# Reading a Binding Site Through Mutations

One arginine stands out on this patch of the target: it is the only positively charged residue there, set among leucines, asparagines and a few acids. The target is a Thiaminase-2/PQQC domain-containing protein from Spiroplasma, and the binder is a 64-residue miniprotein. All structures and binding effects described here were computed; none was measured.

Target sequence: MTKFDELLSSIKKEYHNFLNHPFIIGIVKNEVTRQGFDYFINQNYYILVEVIRIWGSLLVKAHNEKQMVFLIRGLNIMIKYITQINQNYQCQELKNIKPSQITIDFINYLWELSLEGTYQDLIVAFSICSFGHYNFRQLILDTYLDLNELHPYYWWLLLYINDNQDLELQQKWVEYLNQELTDTTAEEMEKFKVIFYKVQQFENNFLNDCLKFNSYK

Starting binder sequence: MKMDLVLGRTYYRLYKKYPKEETNEAHNALKEYLEENEEEFSKLSEEELQARADRFVDEYFASR

In silico complex, binder last:
């Protein structure tokens, strides 16, 4: 069992709840209100910009070329995604977005890891985000067989499924994490399990928060 | 821009027709083709770019 498999096993329930979360599936099924979608996109944009900044702290922590090459690749992917969103949707300016308390708490947690944690702590935190979204993308493709251009959010769905983080990239991410954690102790692994849990819970809570605009009953 | 939408639409259509591995291979080849010619293709409309992508994919599978 690899180090990544051990971490993922430790959050099996929380990860299952993420993959079955009704908000993204609701977008696919055209069950999310425009207000809910707009809220999601702007909150997500706010989070992505802050994640890019926190990702920059990994460059400060990096000690070799292999780490730096991996980090630059990840940064380019995130920048490309933000660019794609802005080309298809006019997000609010960052100063005008009011982050939710859940968004603030997630960002503060990641900043705490950045300031007080190690390179490995942050790599562990970001790896579950990447892995989770890759598999959610696959579930969407398997579940929604006939997406068409009449769908009001088809542009977002097309961008989400045109994730240049395909199976090859996903395997490289898992491979990289396993290499970084090769010499970790059992005590360190227990710390990483806590990080996996908290990050997955923050993602689940973020999506739960987005549902509030679909419950006018 | 419009290249990302063409890539996403083409991937979705391939995913419905072909096994996941073949879809990924064809899509990666298409992505490389579009990127290698990005300056030329950026001048095309979305519909024109989609037609070029469709032709590339048809030829890709015809050559197998």
């Amino acid at each position: 069992m690899t180090k990544f498999d051990e971490l993922l096993s430790s959050i099996k329930k929380e990860y299952h709840n993420f993959l079955n979360h009704p908000f993204i599936i609701g977008i696919v099924k055209n069950e999310v209100t425009r207000q809910g979608f707009d809220y999601f996109i702007n909150q997500n944009y706010y989070i992505l910009v802050e994640v890019i900044r926190i990702w920059g702290s990994l460059l400060v922590k990096a000690h070799n070329e292999k780490q730096m090459v991996f980090l630059i690749r990840g940064l380019n992917i995130m920048i490309k995604y933000i660019t794609q969103i802005n080309q298809n949707y006019q997000c609010q300016e960052l100063k005008n977005i009011k982050p939710s308390q859940i968004t603030i708490d997630f960002i503060n947690y990641l900043w705490e890891l950045s300031l007080e944690g190690t390179y490995q702590d942050l790599i562990v935190a970001f790896s579950i985000c990447s892995f989770g979204h890759y598999n959610f993308r696959q579930l969407i493709l398997d579940t929604y067989l006939d997406l068409n251009e009449l769908h009001p959010y088809y542009w977002w769905l097309l961008l989400y499924i045109n994730d240049n983080q395909d199976l090859e990239l996903q395997q490289k991410w898992v491979e990289y994490l396993n290499q970084e954690l090769t010499d970790t102790t059992a005590e360190e692994m227990e710390k990483f399990k806590v990080i996996f849990y908290k990050v997955q819970q923050f993602e689940n809570n973020f999506l739960n928060d987005c549902l509030k605009f679909n419950s006018y009953k | 821009m419009k290249m990302d939408l063409v890539l996403g639409r083409t991937y979705y259509r391939l995913y419905k027709k072909y096994p996941k591995e073949e879809t990924n291979e064809a899509h990666n080849a298409l992505k490389e083709y579009l990127e290698e010619n990005e300056e030329e293709f950026s001048k095309l409309s979305e519909e024109e770019l989609q037609a070029r992508a469709d032709r590339f994919v048809d030829e890709y599978f015809a050559s197998r």

That arginine is the target's Arg137. Around it lie the helix residues Gln138, Leu141, Asp142, Leu158, Ile161, Asn162 and Asp166, and a loop running from Tyr144 to Glu149. Each variant below was compared with the template, the best design so far. The first template had no reliable predicted placement on the target, so its contacts were unknown.

## Along the binder's first helix

The first variant carried Leu7→Ser + Gly8→Pro + Tyr15→Asn, all in the binder's helix 1. It underperformed the template in silico, which therefore stayed in place. Neither design had a dependable pose, so contacts cannot explain the result. One possible reason is that serine and asparagine gave up nonpolar and aromatic surface.

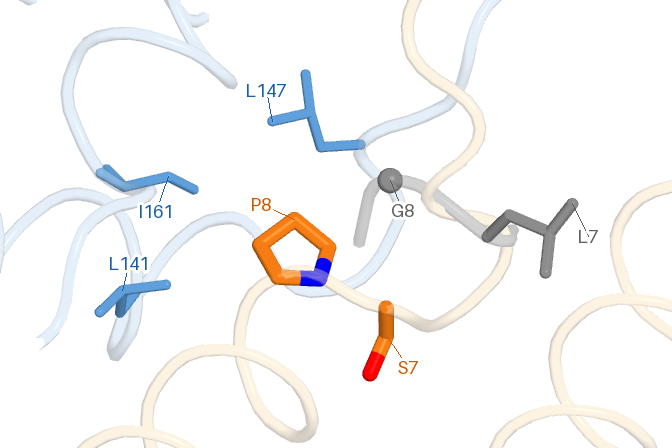
Gly8→Pro and Leu7→Ser near target residues Leu141, Leu147 and Ile161, with the old side chains gray, the new ones orange, the target's residues blue, and the old binder laid onto the new pose. Dashes in these pictures mark polar contacts in a single prediction; only those that persist from model to model count as bonds in the text.

Next came Arg9→Tyr + Tyr15→Trp, also in helix 1. This variant was predicted to diminish binding, and the template was kept. Again no trustworthy pose existed on either side of the change. Tryptophan preserved an aromatic ring at position 15, so the loss of arginine's positive charge may have mattered more, though nothing here separates the two.

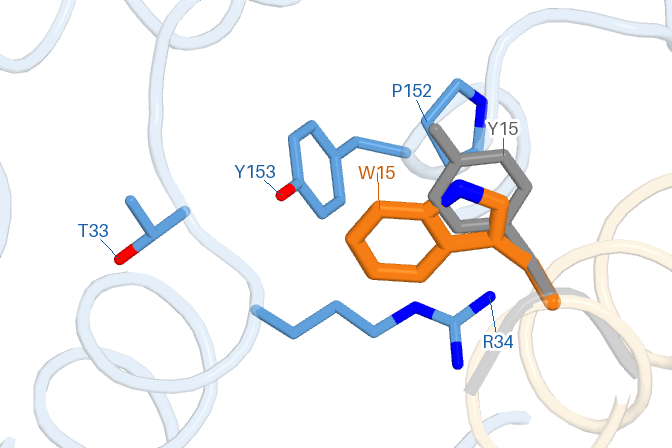
Tyr15→Trp near target residues Thr33, Arg34, Pro152 and Tyr153, with the old binder laid onto the new pose.

The following variant joined Tyr12→Leu in helix 1 with Lys31→Asn + Glu35→Asp in helix 2. It came out ahead in the prediction and became the new template. Leu12 now packed against the target's Leu147, while Asn31 and Asp35 made no lasting contact. A nonpolar side chain plausibly suits a leucine neighbor, but the three mutations were never tested apart.

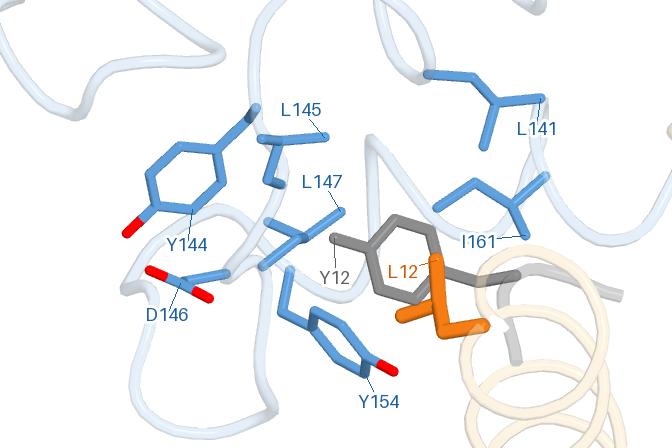
Tyr12→Leu near target residues Leu141, Tyr144, Leu145, Asp146, Leu147, Tyr154 and Ile161.

## The start of helix 1 and the Asn162 contact

With a pose to read, Leu5→Lys + Leu7→Ile + Tyr15→Asp was tried on the new template. It fell far behind in the prediction and was not carried forward. Before, Leu5 had packed on the target's Glu149 and Tyr154, Leu7 had only grazed Asn162, and Tyr15 had rested on Leu141. Afterward the pose was no longer reliable. Placing a charged aspartate where an aromatic ring had met Leu141 probably hurt; a lysine near Glu149 did not make up for the combined changes.

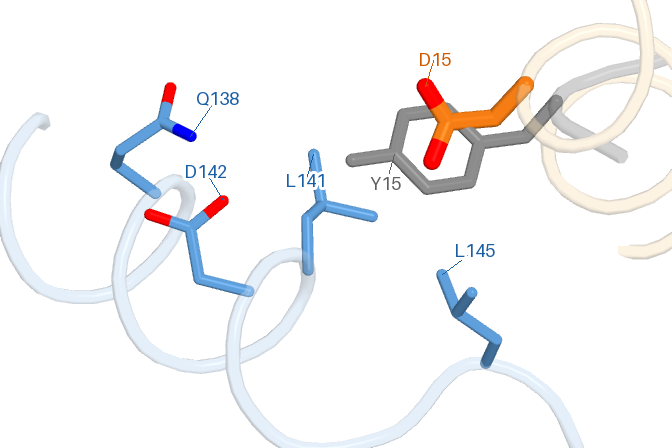
Tyr15→Asp near target residues Gln138, Leu141, Asp142 and Leu145.

Another variant combined Leu5→Ala + Leu7→Ile with Glu46→Lys in helix 3. It was expected to reduce affinity greatly, so the template did not change. Glu46 had sat close to the target's Glu149, a like-charge pairing that lysine might have relieved, yet the predicted placement was lost. Alanine's smaller side chain may have left too little to pack on Glu149 and Tyr154.

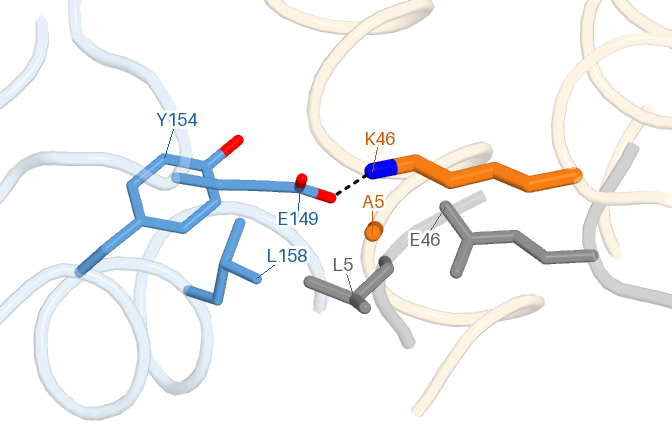
Leu5→Ala and Glu46→Lys near target residues Glu149, Tyr154 and Leu158.

Gly8→Ile + His27→Leu then tested one position in each of the first two helices. The pair underperformed by a wide margin in silico, and the template stood. Gly8 had made a hydrogen bond through its backbone to Asn162, while His27 had packed on Asn162 and Asn164 and hydrogen-bonded to Asn164. No dependable pose remained. Leucine's side chain cannot hydrogen-bond, which may be part of the reason.

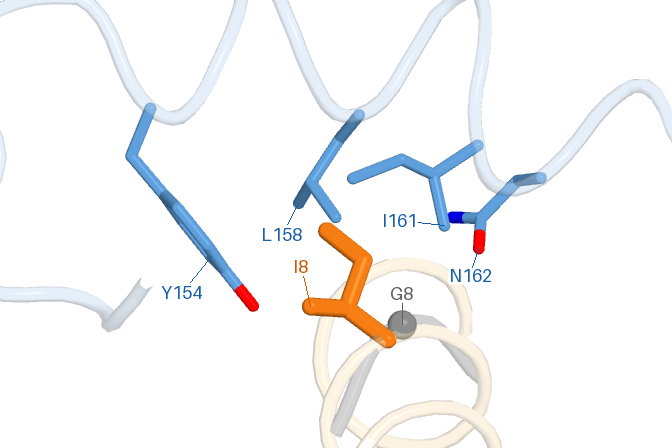
Gly8→Ile near target residues Tyr154, Leu158, Ile161 and Asn162, with the variant laid onto the earlier design's pose.

## Between Arg137 and Asp146

Tyr15→Ser + Lys16→Glu + Lys20→Ala changed the end of helix 1 and the beginning of helix 2. The variant was predicted to diminish binding severely and was set aside. In the template, Tyr15 packed on Leu141, Lys16 lightly met Leu145 and Asp146, and Lys20 packed on and hydrogen-bonded to Gln138. The model could no longer place the binder reliably. Serine and alanine were probably too small to replace the contacts of tyrosine and lysine.

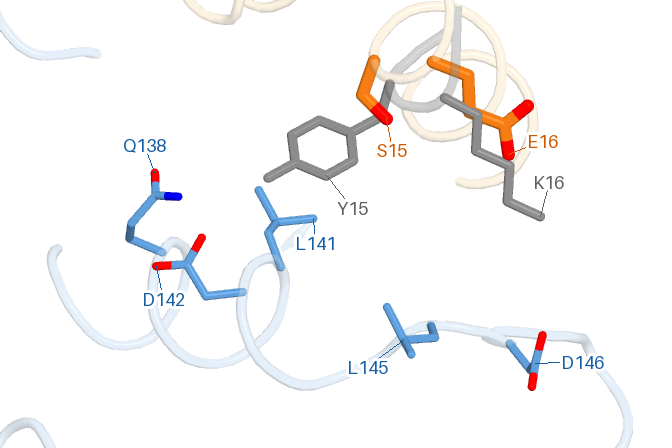
Tyr15→Ser and Lys16→Glu near target residues Gln138, Leu141, Asp142, Leu145 and Asp146.

Tyr11→Leu in helix 1 was paired with Asn28→Gln in helix 2. This variant was predicted to boost binding and became the template. The local contacts, however, grew poorer: Tyr11 had hydrogen-bonded to Arg137 and packed on Arg137, Leu141 and Ile161, whereas Leu11 kept only Ile161. Asn28's packing and hydrogen bond to Asn164 gave way to a slight touch by Gln28. Elsewhere, Leu7 gained packing on Asn162, Lys16 on Leu145, and Tyr15 a hydrogen bond to Arg137. Those gains may have outweighed the losses, but the contacts do not settle it.

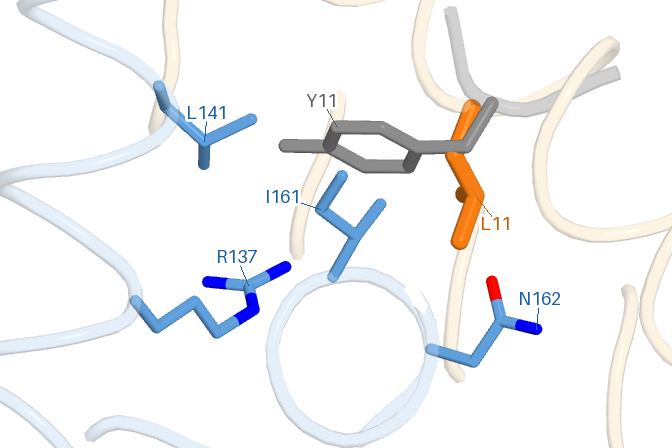
Tyr11→Leu near target residues Arg137, Leu141, Ile161 and Asn162.

## Helix 1 against the Leu145 to Glu149 loop

Arg9→Lys + Leu12→Ile made two conservative changes. Even so, the variant came out behind in the prediction, and the template remained. Ile12 kept Leu12's packing on Leu145, Leu147 and Ile161. Arg9's salt bridge with Glu149 was replaced by Lys9 packing on Leu147, and Lys16 lost both its salt bridge with Asp146 and its packing on Leu145. Leu5 exchanged Tyr154 for Leu147 and Asn148. Losing two charge pairings together is a plausible reason for the drop.

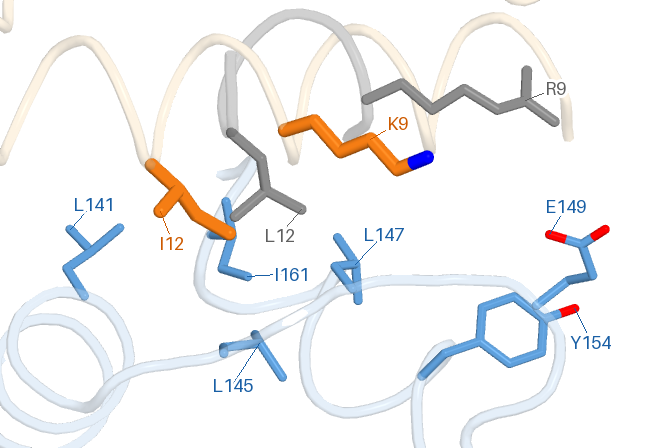
Leu12→Ile and Arg9→Lys near target residues Leu141, Leu145, Leu147, Glu149, Tyr154 and Ile161.

Arg9→Glu + His27→Thr underperformed in silico, leaving the template as it was. Arg9's salt bridge with Glu149 disappeared, and Glu9 made only a faint contact with Tyr154. His27 had hydrogen-bonded to the backbone of Asn162 and packed on Asn162 and Asn164; Thr27 packed on Asn164 alone. A negative side chain could not pair with Glu149, which probably contributed.

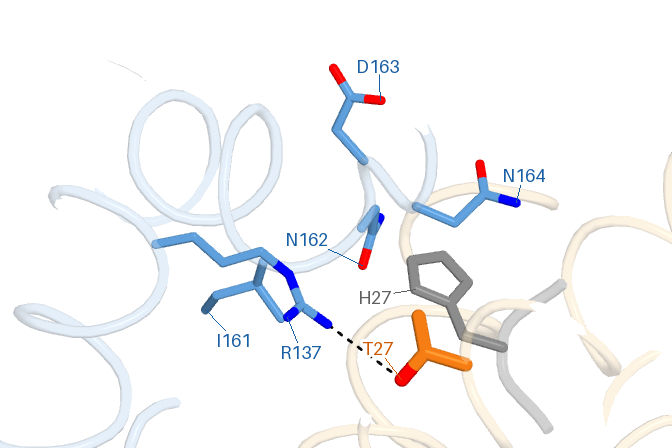
His27→Thr near target residues Arg137, Ile161, Asn162, Asp163 and Asn164.

Arg9→Tyr + His27→Phe was expected to reduce affinity greatly, and it too was dropped. The same salt bridge and histidine contacts were at stake, but this time no reliable pose survived. Phenylalanine retained aromaticity but could not supply a side-chain hydrogen bond, a likely handicap beside two asparagines.

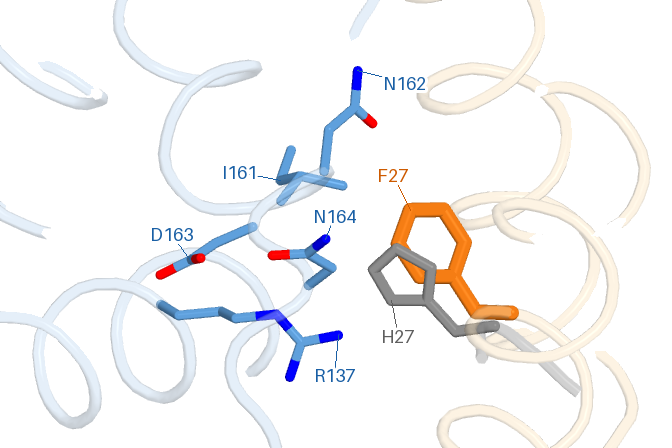
His27→Phe near target residues Arg137, Ile161, Asn162, Asp163 and Asn164, with the variant laid onto the earlier design's pose.

Leu12→Gln + Lys20→Tyr came out far behind in the prediction, so the template held. Leu12 had packed on Leu145, Leu147 and Ile161; Lys20 had hydrogen-bonded to Gln138 and formed a salt bridge with Asp142. The predicted placement became unreliable. Glutamine's polarity probably fits poorly among those three nonpolar residues, although the change at Lys20 may also have contributed.

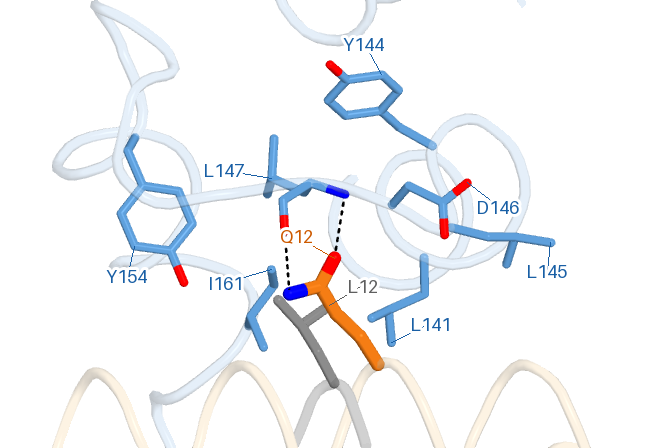
Leu12→Gln near target residues Leu141, Tyr144, Leu145, Asp146, Leu147, Tyr154 and Ile161.

Leu12→Asn + Gln28→Val was likewise predicted to diminish binding by a large margin and was not kept. Leu12 had the same three nonpolar neighbors, while Gln28 had only brushed Asn164. Once more the pose was lost. Asparagine's polarity is a reasonable suspect, but the pair was not separated.

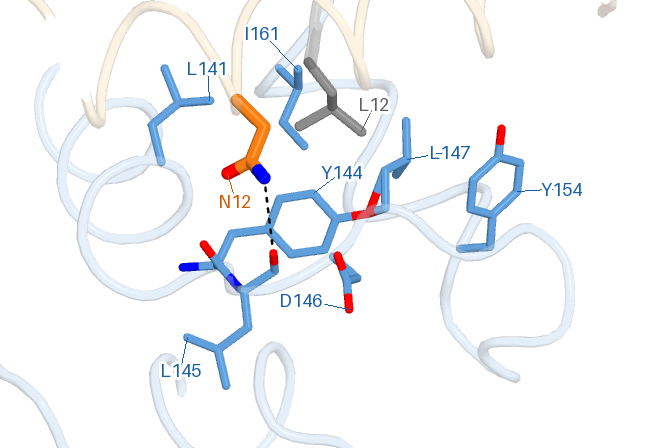
Leu12→Asn near target residues Leu141, Tyr144, Leu145, Asp146, Leu147, Tyr154 and Ile161.

## Both helices around Ile161 and Asn164

Leu7→Asn + Gly8→Tyr + Asn24→Phe underperformed by a wide margin in silico, and the template was retained. Here the binder still had a readable pose, but it shifted. Asn7 kept its packing on Asn162. Gly8's backbone hydrogen bond to Asn162 was lost; Tyr8 instead hydrogen-bonded to the backbone of Leu145 and packed on Leu145, Leu147, Leu158 and Ile161. Phe24 packed on Asn164, Leu167 and Glu168, where Asn24 had only skimmed Arg137. Meanwhile Arg9 lost its salt bridge with Glu149, and Leu12 lost Leu147. The added contacts do not explain the poor result, though tyrosine's bulk in place of glycine may have forced the shift.

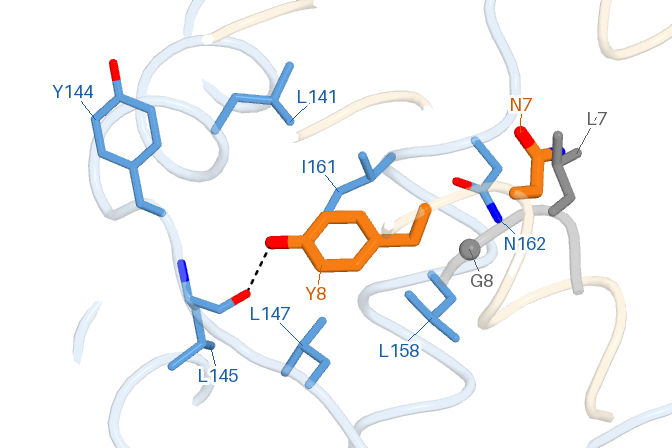
Gly8→Tyr and Leu7→Asn near target residues Leu141, Tyr144, Leu145, Leu147, Leu158, Ile161 and Asn162.

Leu11→Tyr + Asn31→Lys restored the starting residues at both positions. The variant outperformed the template by a wide margin in silico and replaced it. Tyr11 hydrogen-bonded to Arg137 and packed on Leu141 and Ile161, while Lys31 hydrogen-bonded to the backbone of Asn162. The pose shifted: Leu5 gained Leu147 and Asn148 but lost Tyr154, Leu7 lost Asn162, and Arg9 exchanged its salt bridge with Glu149 for packing on Leu147. Tyrosine can offer both a ring and a polar hydroxyl, which may suit this mixed patch, but Lys31 shares any credit.

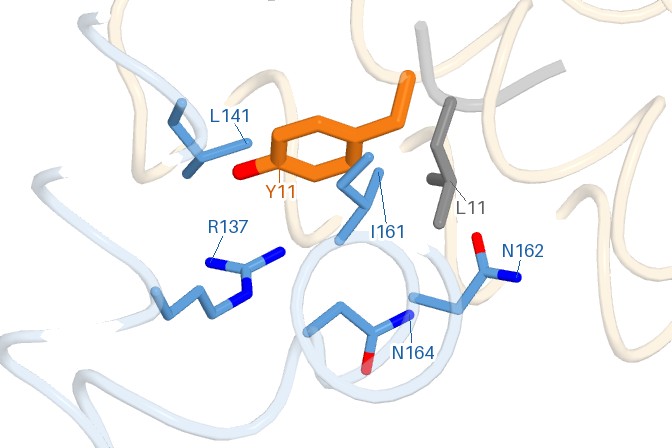
Leu11→Tyr near target residues Arg137, Leu141, Ile161, Asn162 and Asn164.

Leu5→Met + Tyr15→Trp + His27→Leu was then tried on this template. It was expected to reduce affinity greatly and was rejected. Leu5 had packed on Leu147, Asn148, Glu149 and Leu158. Tyr15 had packed on Leu141 and hydrogen-bonded to Gln138 and Asp142, and His27 had packed on and hydrogen-bonded to Asn162 and Asn164. No dependable pose remained. Leucine's inability to replace histidine's hydrogen bonds offers a partial explanation.

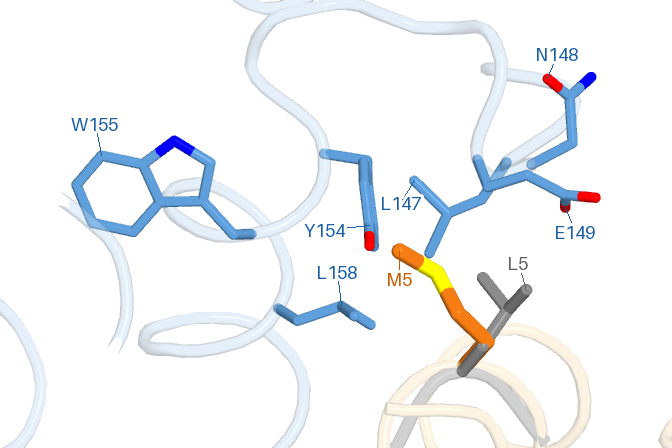
Leu5→Met near target residues Leu147, Asn148, Glu149, Tyr154, Trp155 and Leu158, with the variant laid onto the earlier design's pose.

Arg9→Phe + Lys20→Gln also fell far behind in the prediction, and the template stayed. Arg9 had packed on Leu147. Lys20 had hydrogen-bonded to Gln138, packed on Leu167 and formed a salt bridge with Asp166, despite lying close to the like-charged Arg137. The placement was lost. Uncharged glutamine could not maintain the salt bridge, a probable part of the cost.

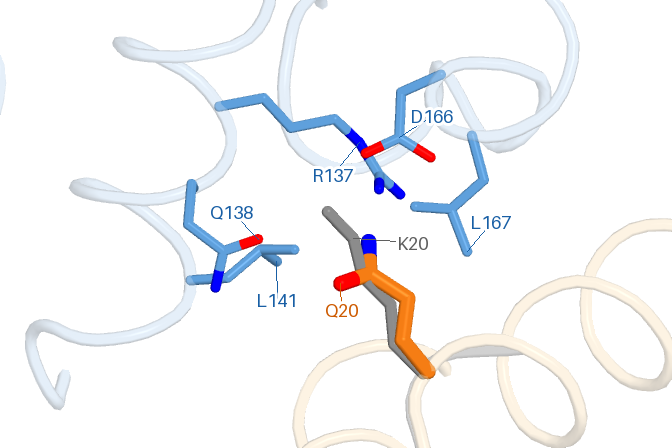
Lys20→Gln near target residues Arg137, Gln138, Leu141, Asp166 and Leu167, with the variant laid onto the earlier design's pose.

Asp4→Asn + Leu5→Gly + Leu12→Phe was predicted to diminish binding severely, so the template again stood. Asp4 had made a backbone hydrogen bond to Asn162, and Leu5 and Leu12 had packed along the loop and Ile161. The pose became unreliable. Glycine has no side chain with which to replace Leu5's packing, though phenylalanine's larger size at position 12 may also have mattered.

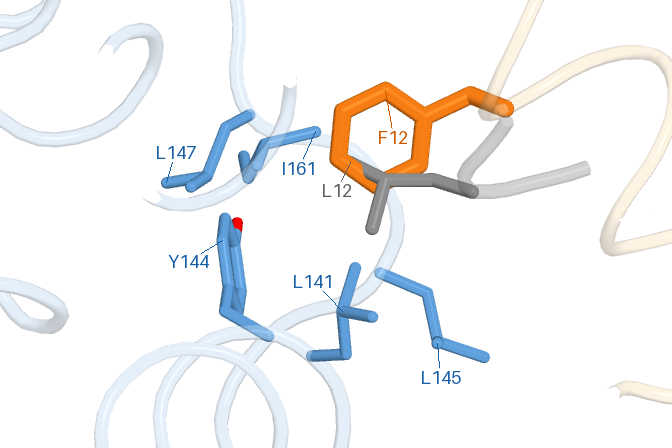
Leu12→Phe near target residues Leu141, Tyr144, Leu145, Leu147 and Ile161.

## The complete interface

The overall best design was the template formed when Tyr11 and Lys31 were restored. It was predicted to bind far better than the starting design, from which it differed by Tyr12→Leu, Asn28→Gln and Glu35→Asp.

Final binder sequence: MKMDLVLGRTYLRLYKKYPKEETNEAHQALKEYLDENEEEFSKLSEEELQARADRFVDEYFASR

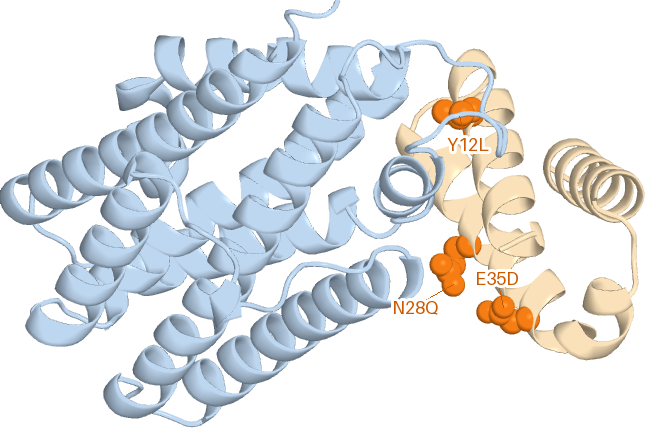
The whole final complex, with the target pale blue, the binder pale orange, and the side chains that differ from the start shown as orange spheres.

## What this target wants from a binder

The predictions favor leucines at binder positions 5 and 12, facing the target's Leu145 to Glu149 loop, Leu158 and Ile161. Lysine, alanine, methionine and glycine at position 5 all appeared in losing variants, as did isoleucine, glutamine, asparagine and phenylalanine at position 12. Polar replacements at position 12 look especially unpromising, though every test there included other mutations.

Near Arg137 and Leu141, the predictions favor tyrosine at position 15; asparagine, aspartate, serine and tryptophan all came in losing combinations. Tyrosine at position 11 belongs to the best design, but leucine there was also part of an earlier improvement, so that preference depends on context.

Around Asn162 and Asn164, a side chain that can hydrogen-bond seems useful at position 27. Histidine was favored over leucine, phenylalanine and threonine, the last showing that hydrogen-bonding ability alone may not suffice. Glycine at position 8 is the safer choice over proline, isoleucine or tyrosine. Lysine at position 31 fits the final pose, although asparagine appeared in an earlier gain.

Positive charge is favored at position 20, near Asp142 and Asp166, and arginine at position 9 outlasted every substitute tried. Glu46 remains close to Glu149, an unresolved like-charge contact because its only replacement was paired with changes at Leu5 and Leu7. Overall, the predictions advise against trading the central leucines for polar groups, shrinking the key packing residues, or removing the positive charge at position 20.